The binder covered a mostly helical surface of a DinB family protein from Weeksellaceae. A cluster of histidines lay beside a nonpolar patch of alanine, leucine and isoleucine, with loops and charged side chains around the rim.

Target sequence: MSIQKTIAHSFDEMKSILLQFDDLSFQKELEIISGASVGQHFRHIIEFYSCFLQAQKNNCICYDDRERNRALENSVVESLNTLNQLKSEIEHLDLEKTIRLKQNYYGEDFTINTTNYRELMYCFDHSVHHFALIKIAIETHFPTIKIPQNFGIASSTIAFQNQEK

Starting minibinder, 65 residues: DEYDEDDDDPEAKRYFRDKRLAKKQWLQMFGQSYDELAAKGDEEIYIRFDLMLQDLIDDLSEIKN

Here is the predicted structure of the unmutated complex.
């Protein structure tokens, strides 16, 4: 399965969960996930993908400088609409295209060469950390919400598939 | 857990709360307990798992950003 198909499936799973929230439950701060809301976790996932896609314009990614859009954590509809847009953009990417990654590490800037493929893998792996926390929140506070069976699968499953090569 | 209930140190209290959550997150992601996996390994495996767990803890502190 290609990374683009994997991400598209992941987005469909996120949408199925989003459709079961209203804005108030989406925004509710929950002690079990350190005072965060489910909405904040969805916002983080979406913002990383958005940052990567916006960086296609000038071929330079910096996730630390990513645009923050609080509507994503406050509005189920805004998160849904943004996921649809991102899915369309990801489908058309040239995975082999090189791009630069700028990172600040202990006050010093590093810039390295990477690819669209590598950064899509990173955005997906990052999202799995948030899926696990969303699942914890749902199971504790929203038990009537149906979670797709493969939702929250760790990057170790993907790493296992890669090790078969 | 003998950890002191030193309620006057909010950073330590938050760190231990986040560490407990990161271990629950770990179980959801990998299907096996962090503590059980770390106890099986030698020093090299323990260091690797500790680094992974610390990354999860650090991510929790950034979520509201």
């Amino acid at each position: 399965m290609s990374i683009q198909k994997t991400i598209a499936h992941s987005f469909d799973e996120m949408k199925s969960i989003l459709l079961q929230f209203d804005d108030l439950s989406f925004q509710k701060e929950l002690e079990i996930i350190s005072g965060a809301s489910v909405g904040q976790h969805f916002r983080h996932i979406i913002e990383f993908y958005s940052c990567f896609l916006q960086a296609q314009k000038n071929n330079c990614i910096c996730y630390d400088d990513r645009e923050r859009n609080r509507a994503l954590e406050n509005s189920v509809v805004e998160s849904l609409n943004t996921l649809n847009q991102l899915k369309s953009e990801i489908e058309h990417l040239d995975l082999e295209k090189t791009i630069r990654l700028k990172q600040n590490y202990y006050g010093e800037d590093f810039t390295i060469n990477t690819t669209n493929y590598r950064e899509l893998m990173y955005c997906f792996d990052h999202s799995v950390h948030h899926f696990a926390l969303i699942k914890i929140a749902i199971e504790t506070h929203f038990p009537t919400i149906k979670i797709p069976q493969n939702f929250g699968i760790a990057s170790s499953t993907i790493a296992f598939q890669n090790q078969e090569k | 857990d003998e950890y002191d209930e030193d309620d006057d140190d909010p950073e330590a209290k938050r760190y231990f709360r986040d560490k407990r959550l990161a271990k629950k997150q770990w179980l959801q992601m990998f299907g096996q307990s962090y503590d059980e996996l770390a106890a099986k390994g030698d020093e090299e495996i323990y260091i690797r798992f500790d680094l992974m767990l610390q990354d999860l803890i650090d991510d929790l502190s950034e979520i509201k950003n």

The binder's first helix lay across target H129, A132, L133 and I136, while its third helix reached toward target Q40, H41 and H44. None of these binders was made or assayed, and all structures and outcomes were computed. Each trial was compared with the incumbent, the best design up to that point.

## Trial 1: M29S+L56H+I63Q

M29S+L56H+I63Q came out far behind the start in the prediction. Binder M29 had rested against target H129, A132 and A154, L56 against target H129, and I63 against target A36, Q40, H41 and H44. All three replacements made nonpolar side chains polar, but the variant had no reliable pose to show which mattered.

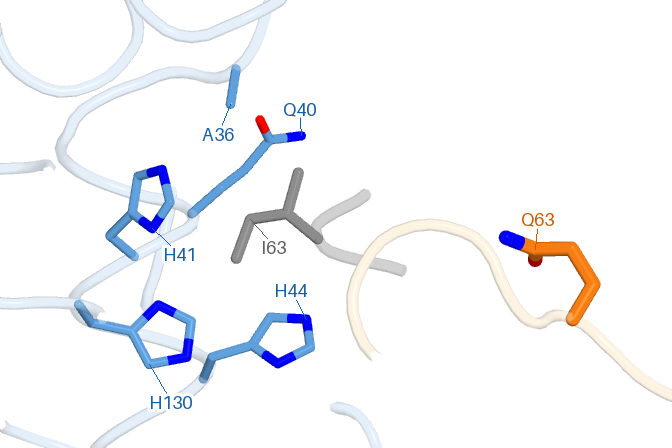
I63Q, overlaid on the earlier pose near target A36, Q40, H41 and H44, with the old side chain gray, the new one orange and target residues blue. Throughout, dashed lines are the polar contacts of just the one model drawn; only those that persist from model to model count as bonds in the text.

## Trial 2: I63N

I63N alone was predicted to bind far worse. The variant could not be placed with confidence, but asparagine, being polar, probably made a poor substitute for isoleucine against target A36 and the rings of H41 and H44.

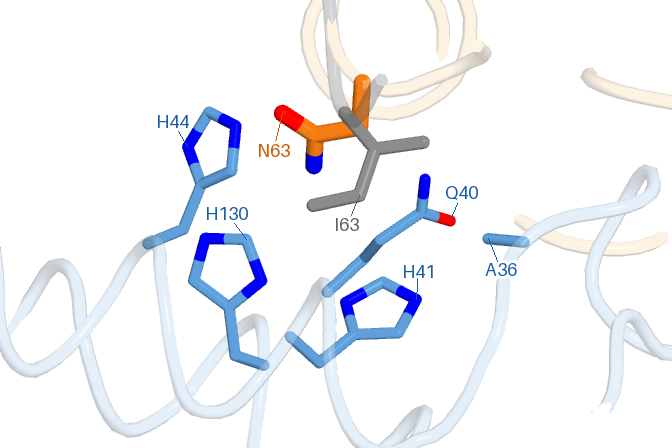
I63N, overlaid on the earlier pose among target A36, Q40, H41 and H44.

## Trial 3: Q28W

With Q28W, the modelled interaction got much weaker. Binder Q28, in the first helix, had touched target A132, K135 and I136 and hydrogen-bonded to E139. No dependable pose emerged, though tryptophan may have been too bulky for that space.

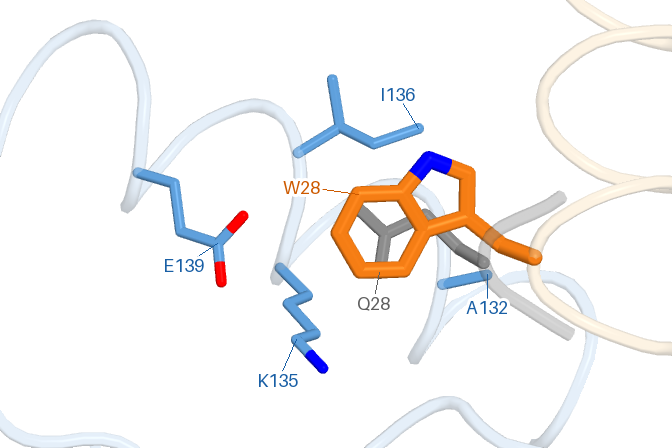
Q28W beside target A132, K135, I136 and E139.

## Trial 4: D18N+I63R+K64S

The prediction put D18N+I63R+K64S far behind. Binder D18 had hydrogen-bonded to target S34, and K64 had formed a salt bridge with target E29. Arginine brought a long, charged chain to the site that binder I63 had filled, a plausible cost that the uncertain pose could not confirm.

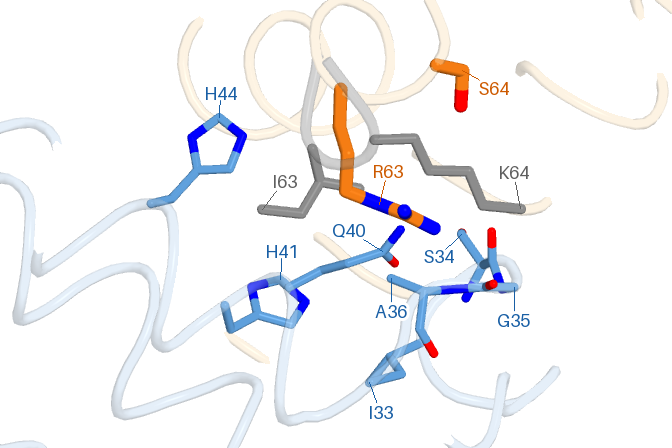
I63R and K64S, overlaid on the earlier pose near target G35, A36, Q40, H41 and H44.

## Trial 5: L56F+D59P

L56F+D59P was predicted to bind much worse. Both original residues had met target H129 from the third helix, D59 through a hydrogen bond. Proline cannot make that side-chain bond and tends to disrupt helices, while phenylalanine adds bulk. Without a trustworthy pose, either remained a possible cause.

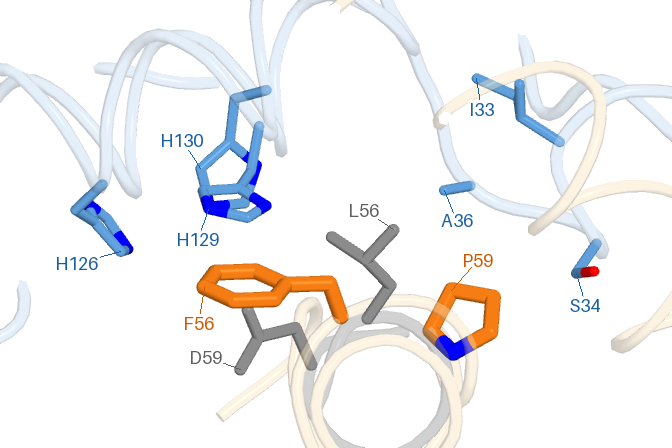
L56F and D59P near target I33, H126, H129 and H130.

## Trial 6: Q25V+K64L

Q25V+K64L came out ahead in the prediction and became the incumbent. Binder Q25 had hydrogen-bonded to the backbone of target H129 and touched L133, whereas valine lay against both residues. Binder L64 gave up the lysine's bonds to target E29, G35 and R70 for contact with A36. Nearby, binder D59 gained a hydrogen bond to target H130. Nonpolar contact may have outweighed the lost polar bonds, but neither replacement was tried alone.

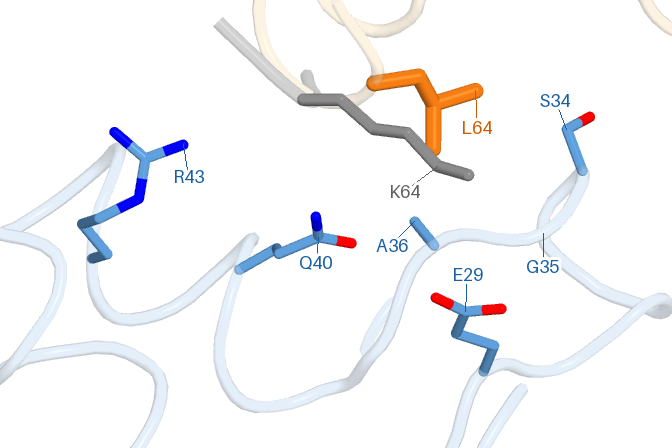
K64L near target E29, G35 and A36.

## Trial 7: D18P+Q28Y+E62N

D18P+Q28Y+E62N made the modelled interaction far weaker than the new incumbent's. Proline lost the hydrogen bond to target S34. Binder E62, in the third helix, had formed salt bridges with target R66 and R68, which neutral asparagine only grazed. Tyrosine kept a hydrogen bond to target E139, so the clearest losses lay at the other two positions, although its bulk may also have cost something.

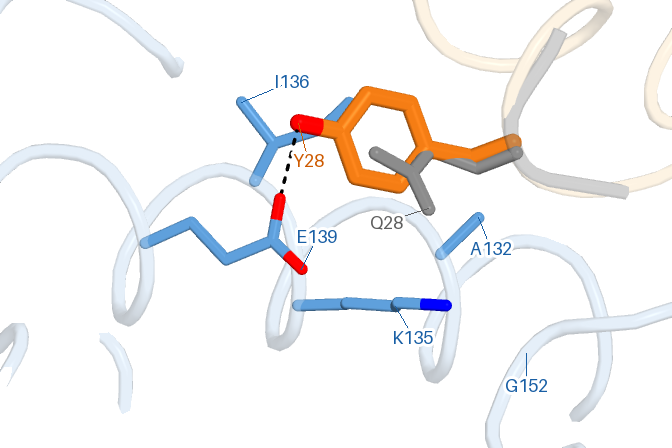
Q28Y beside target A132, K135, I136 and E139.

## Trial 8: D59S+E62W

D59S+E62W fell far behind in the prediction. Binder D59 had hydrogen-bonded to target H129 and H130, and E62 had paired with the target's arginines. The variant's placement was unreliable, but removing both carboxylates probably spoiled the match to this histidine- and arginine-rich region.

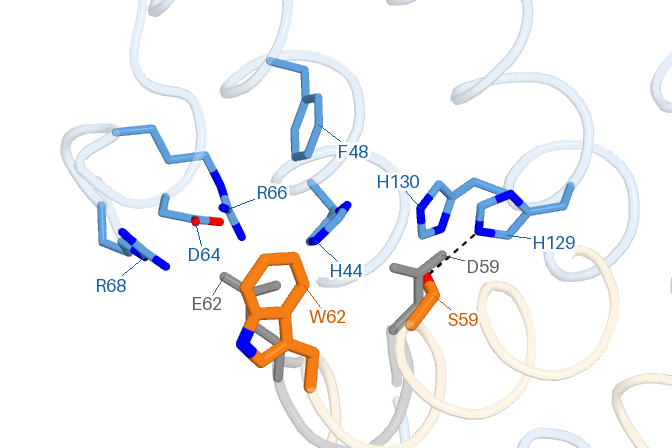
D59S and E62W near target H44, R66, R68, H129 and H130.

## Trial 9: M29Q

The single replacement M29Q was predicted to bind far worse. Binder M29 had lain against target V128 and H129, its backbone hydrogen-bonded to that of A154. Glutamine retained only the V128 contact. Since the two side chains are similar in length, the result suggested a need for methionine's nonpolar character.

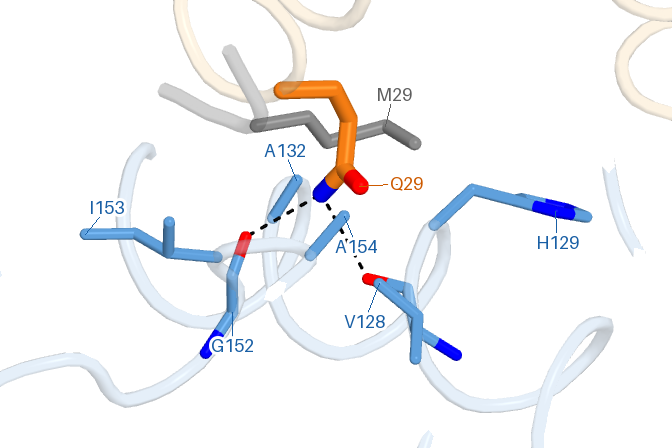
M29Q among target V128, H129, A132 and A154.

## Trial 10: K24F+Q28Y

The modelled interaction weakened greatly with K24F+Q28Y. In the first helix, phenylalanine settled against target I136, which lysine had only brushed, while tyrosine lost the glutamine's contact with target A132 and its hydrogen bond to K135. This fitted the idea that large rings suited binder position 28 poorly, without isolating that effect.

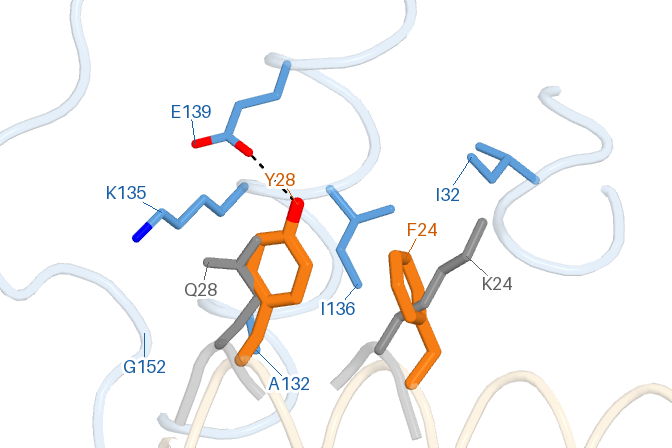
Q28Y and K24F near target I32, A132, K135 and I136.

## Trial 11: Q28V

Q28V was predicted to bind better and was carried forward. Valine gave up hydrogen bonds to target K135 and E139, kept contact with A132 and I136, and reached G152. Binder R17 also gained a hydrogen bond to target S34, as did the backbone of binder M29 to target T157. Exposed hydrogen bonds compete with water and often contribute little, which may explain why a compact nonpolar side chain served better.

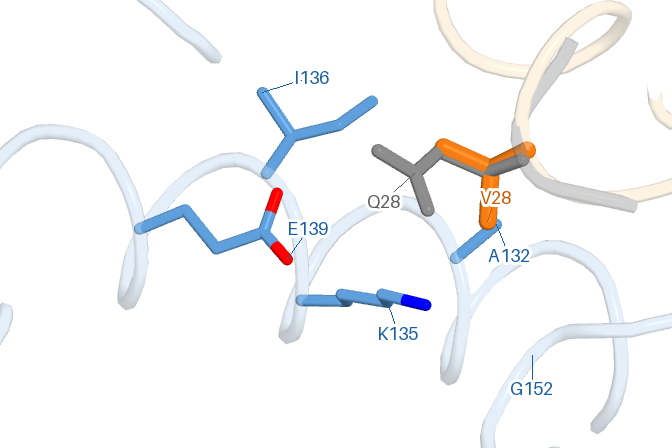
Q28V among target A132, K135, I136, E139 and G152.

## Trial 12: L21F+V28A+L56V

L21F+V28A+L56V finished far behind the updated incumbent in the prediction. Alanine no longer reached target I136 or G152, phenylalanine lost the first-helix leucine's contact with target I33, and binder position 56 shifted from target L133 to H129. Hydrogen bonds to target S34 also disappeared. All three side chains stayed nonpolar, so size and shape were the likely problem.

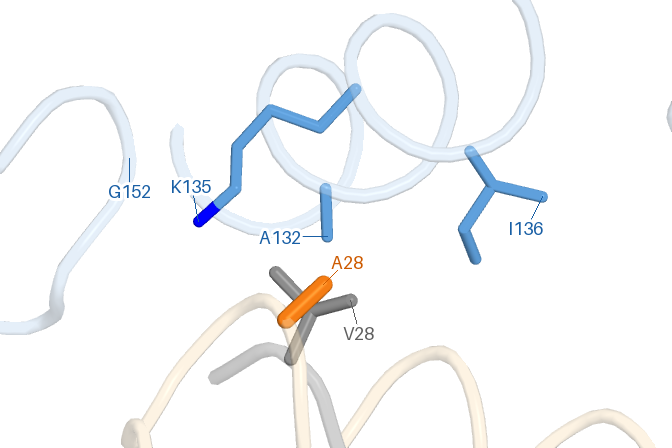
V28A beside target A132, K135, I136 and G152.

## Trial 13: M29H+I63Q+N65Q

Predicted binding was much worse for M29H+I63Q+N65Q. Histidine preserved the methionine's contacts and added a hydrogen bond to the backbone of target G152, and the binder's last residue kept its backbone bond to target R70. Binder Q63, however, lost target Q40 and H41 and touched only H44. That echoed the earlier results at position 63, though a polar ring at 29 could also have contributed.

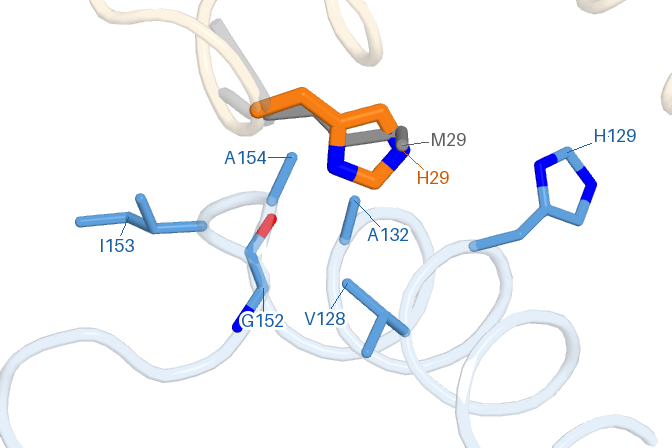
M29H among target V128, H129, G152 and A154.

## Trial 14: R17Q+K24L+V28Q

With R17Q+K24L+V28Q, the modelled interaction got weaker. Binder positions 17 and 18 both lost their hydrogen bonds to target S34, and L24 merely skimmed target I136. The restored glutamine touched target A132 and K135 but missed I136 and G152, consistent with valine's earlier advantage.

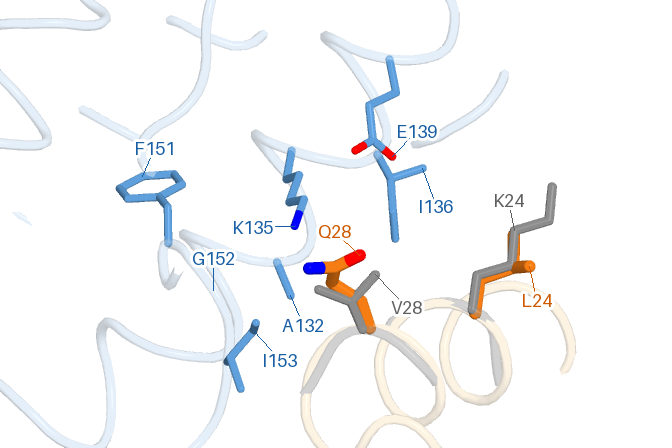
V28Q and K24L near target A132, K135, I136 and G152.

## Trial 15: V28I+M29I+I63K

V28I+M29I+I63K came out far behind in the prediction. Both new isoleucines kept their predecessors' contacts, although neighbouring binder F30 lost target A154. Lysine lost target Q40 and H41 and placed a positive charge near target R43. It was a plausible culprit, but the trial did not separate the replacements.

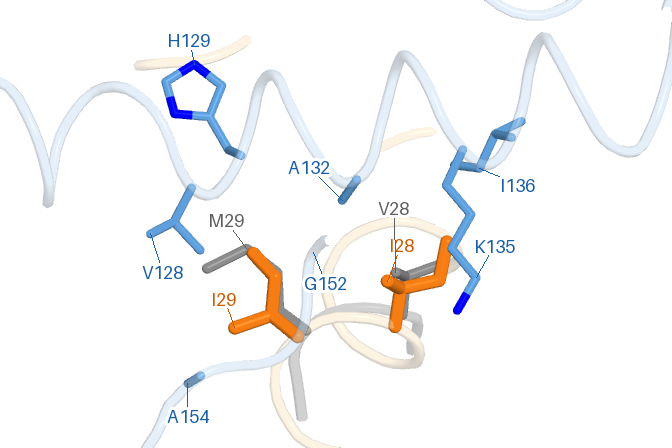
M29I and V28I near target V128, H129, A132 and I136.

## Trial 16: D1N+D9S+V25Q

D1N+D9S+V25Q strengthened the modelled interaction and became the incumbent. Binder Q25 regained its hydrogen bond to the backbone of target H129 while still touching L133. Binder positions 1 and 9 lay in a loop, with no lasting target contact before or after. The restored bond may have helped, as may the removal of two negative charges, an effect the contacts could not reveal.

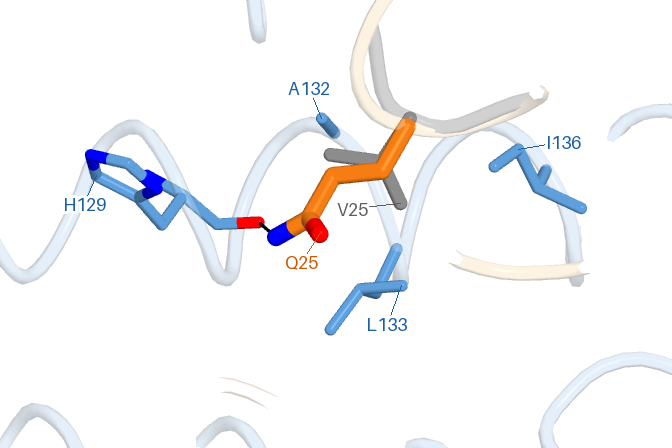
V25Q beside target H129, A132, L133 and I136.

## The resulting design and its interface

The design from trial 16 was the best overall and was predicted to bind far better than the start, with a confidently modelled interface. It differed from the start by D1N+D9S+Q28V+K64L, position 25 having returned to glutamine.

Final sequence: NEYDEDDDSPEAKRYFRDKRLAKKQWLVMFGQSYDELAAKGDEEIYIRFDLMLQDLIDDLSEILN

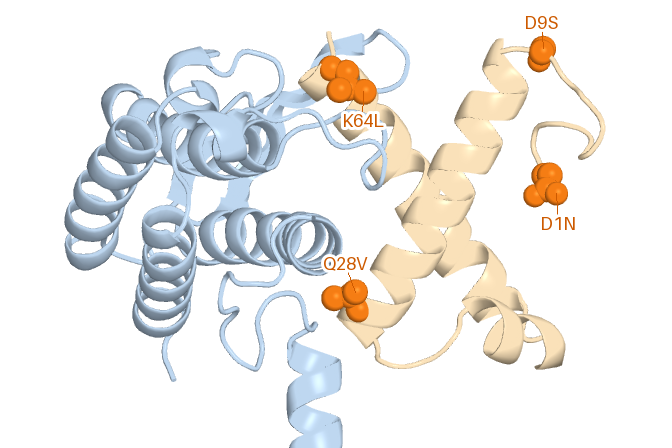
The whole final complex, with the target pale blue, the binder pale orange and side chains that differ from the start as orange spheres.

On the binder's first helix, the predictions favored nonpolar side chains of well-matched size: a compact valine at 28 against target A132, I136 and G152, and methionine at 29 against target H129 and A132. Less directly, they supported leucine at 21 against target I33 and L133, glutamine at 25 for the target backbone, and R17 and D18 as hydrogen-bond partners for target S34.

On the third helix, they favored isoleucine at 63 against target Q40, H41 and H44. Combined replacements also pointed to leucines at 56 and 64, facing target L133 and A36, and to acidic side chains at 59 and 62, facing the target's histidines and arginines respectively.

The predictions disfavored large aromatic rings at binder position 28, polar replacements at 29, and polar or charged side chains at 63. Variants that introduced proline into either contacting helix, or removed the acid at 59 or 62, also fell far behind.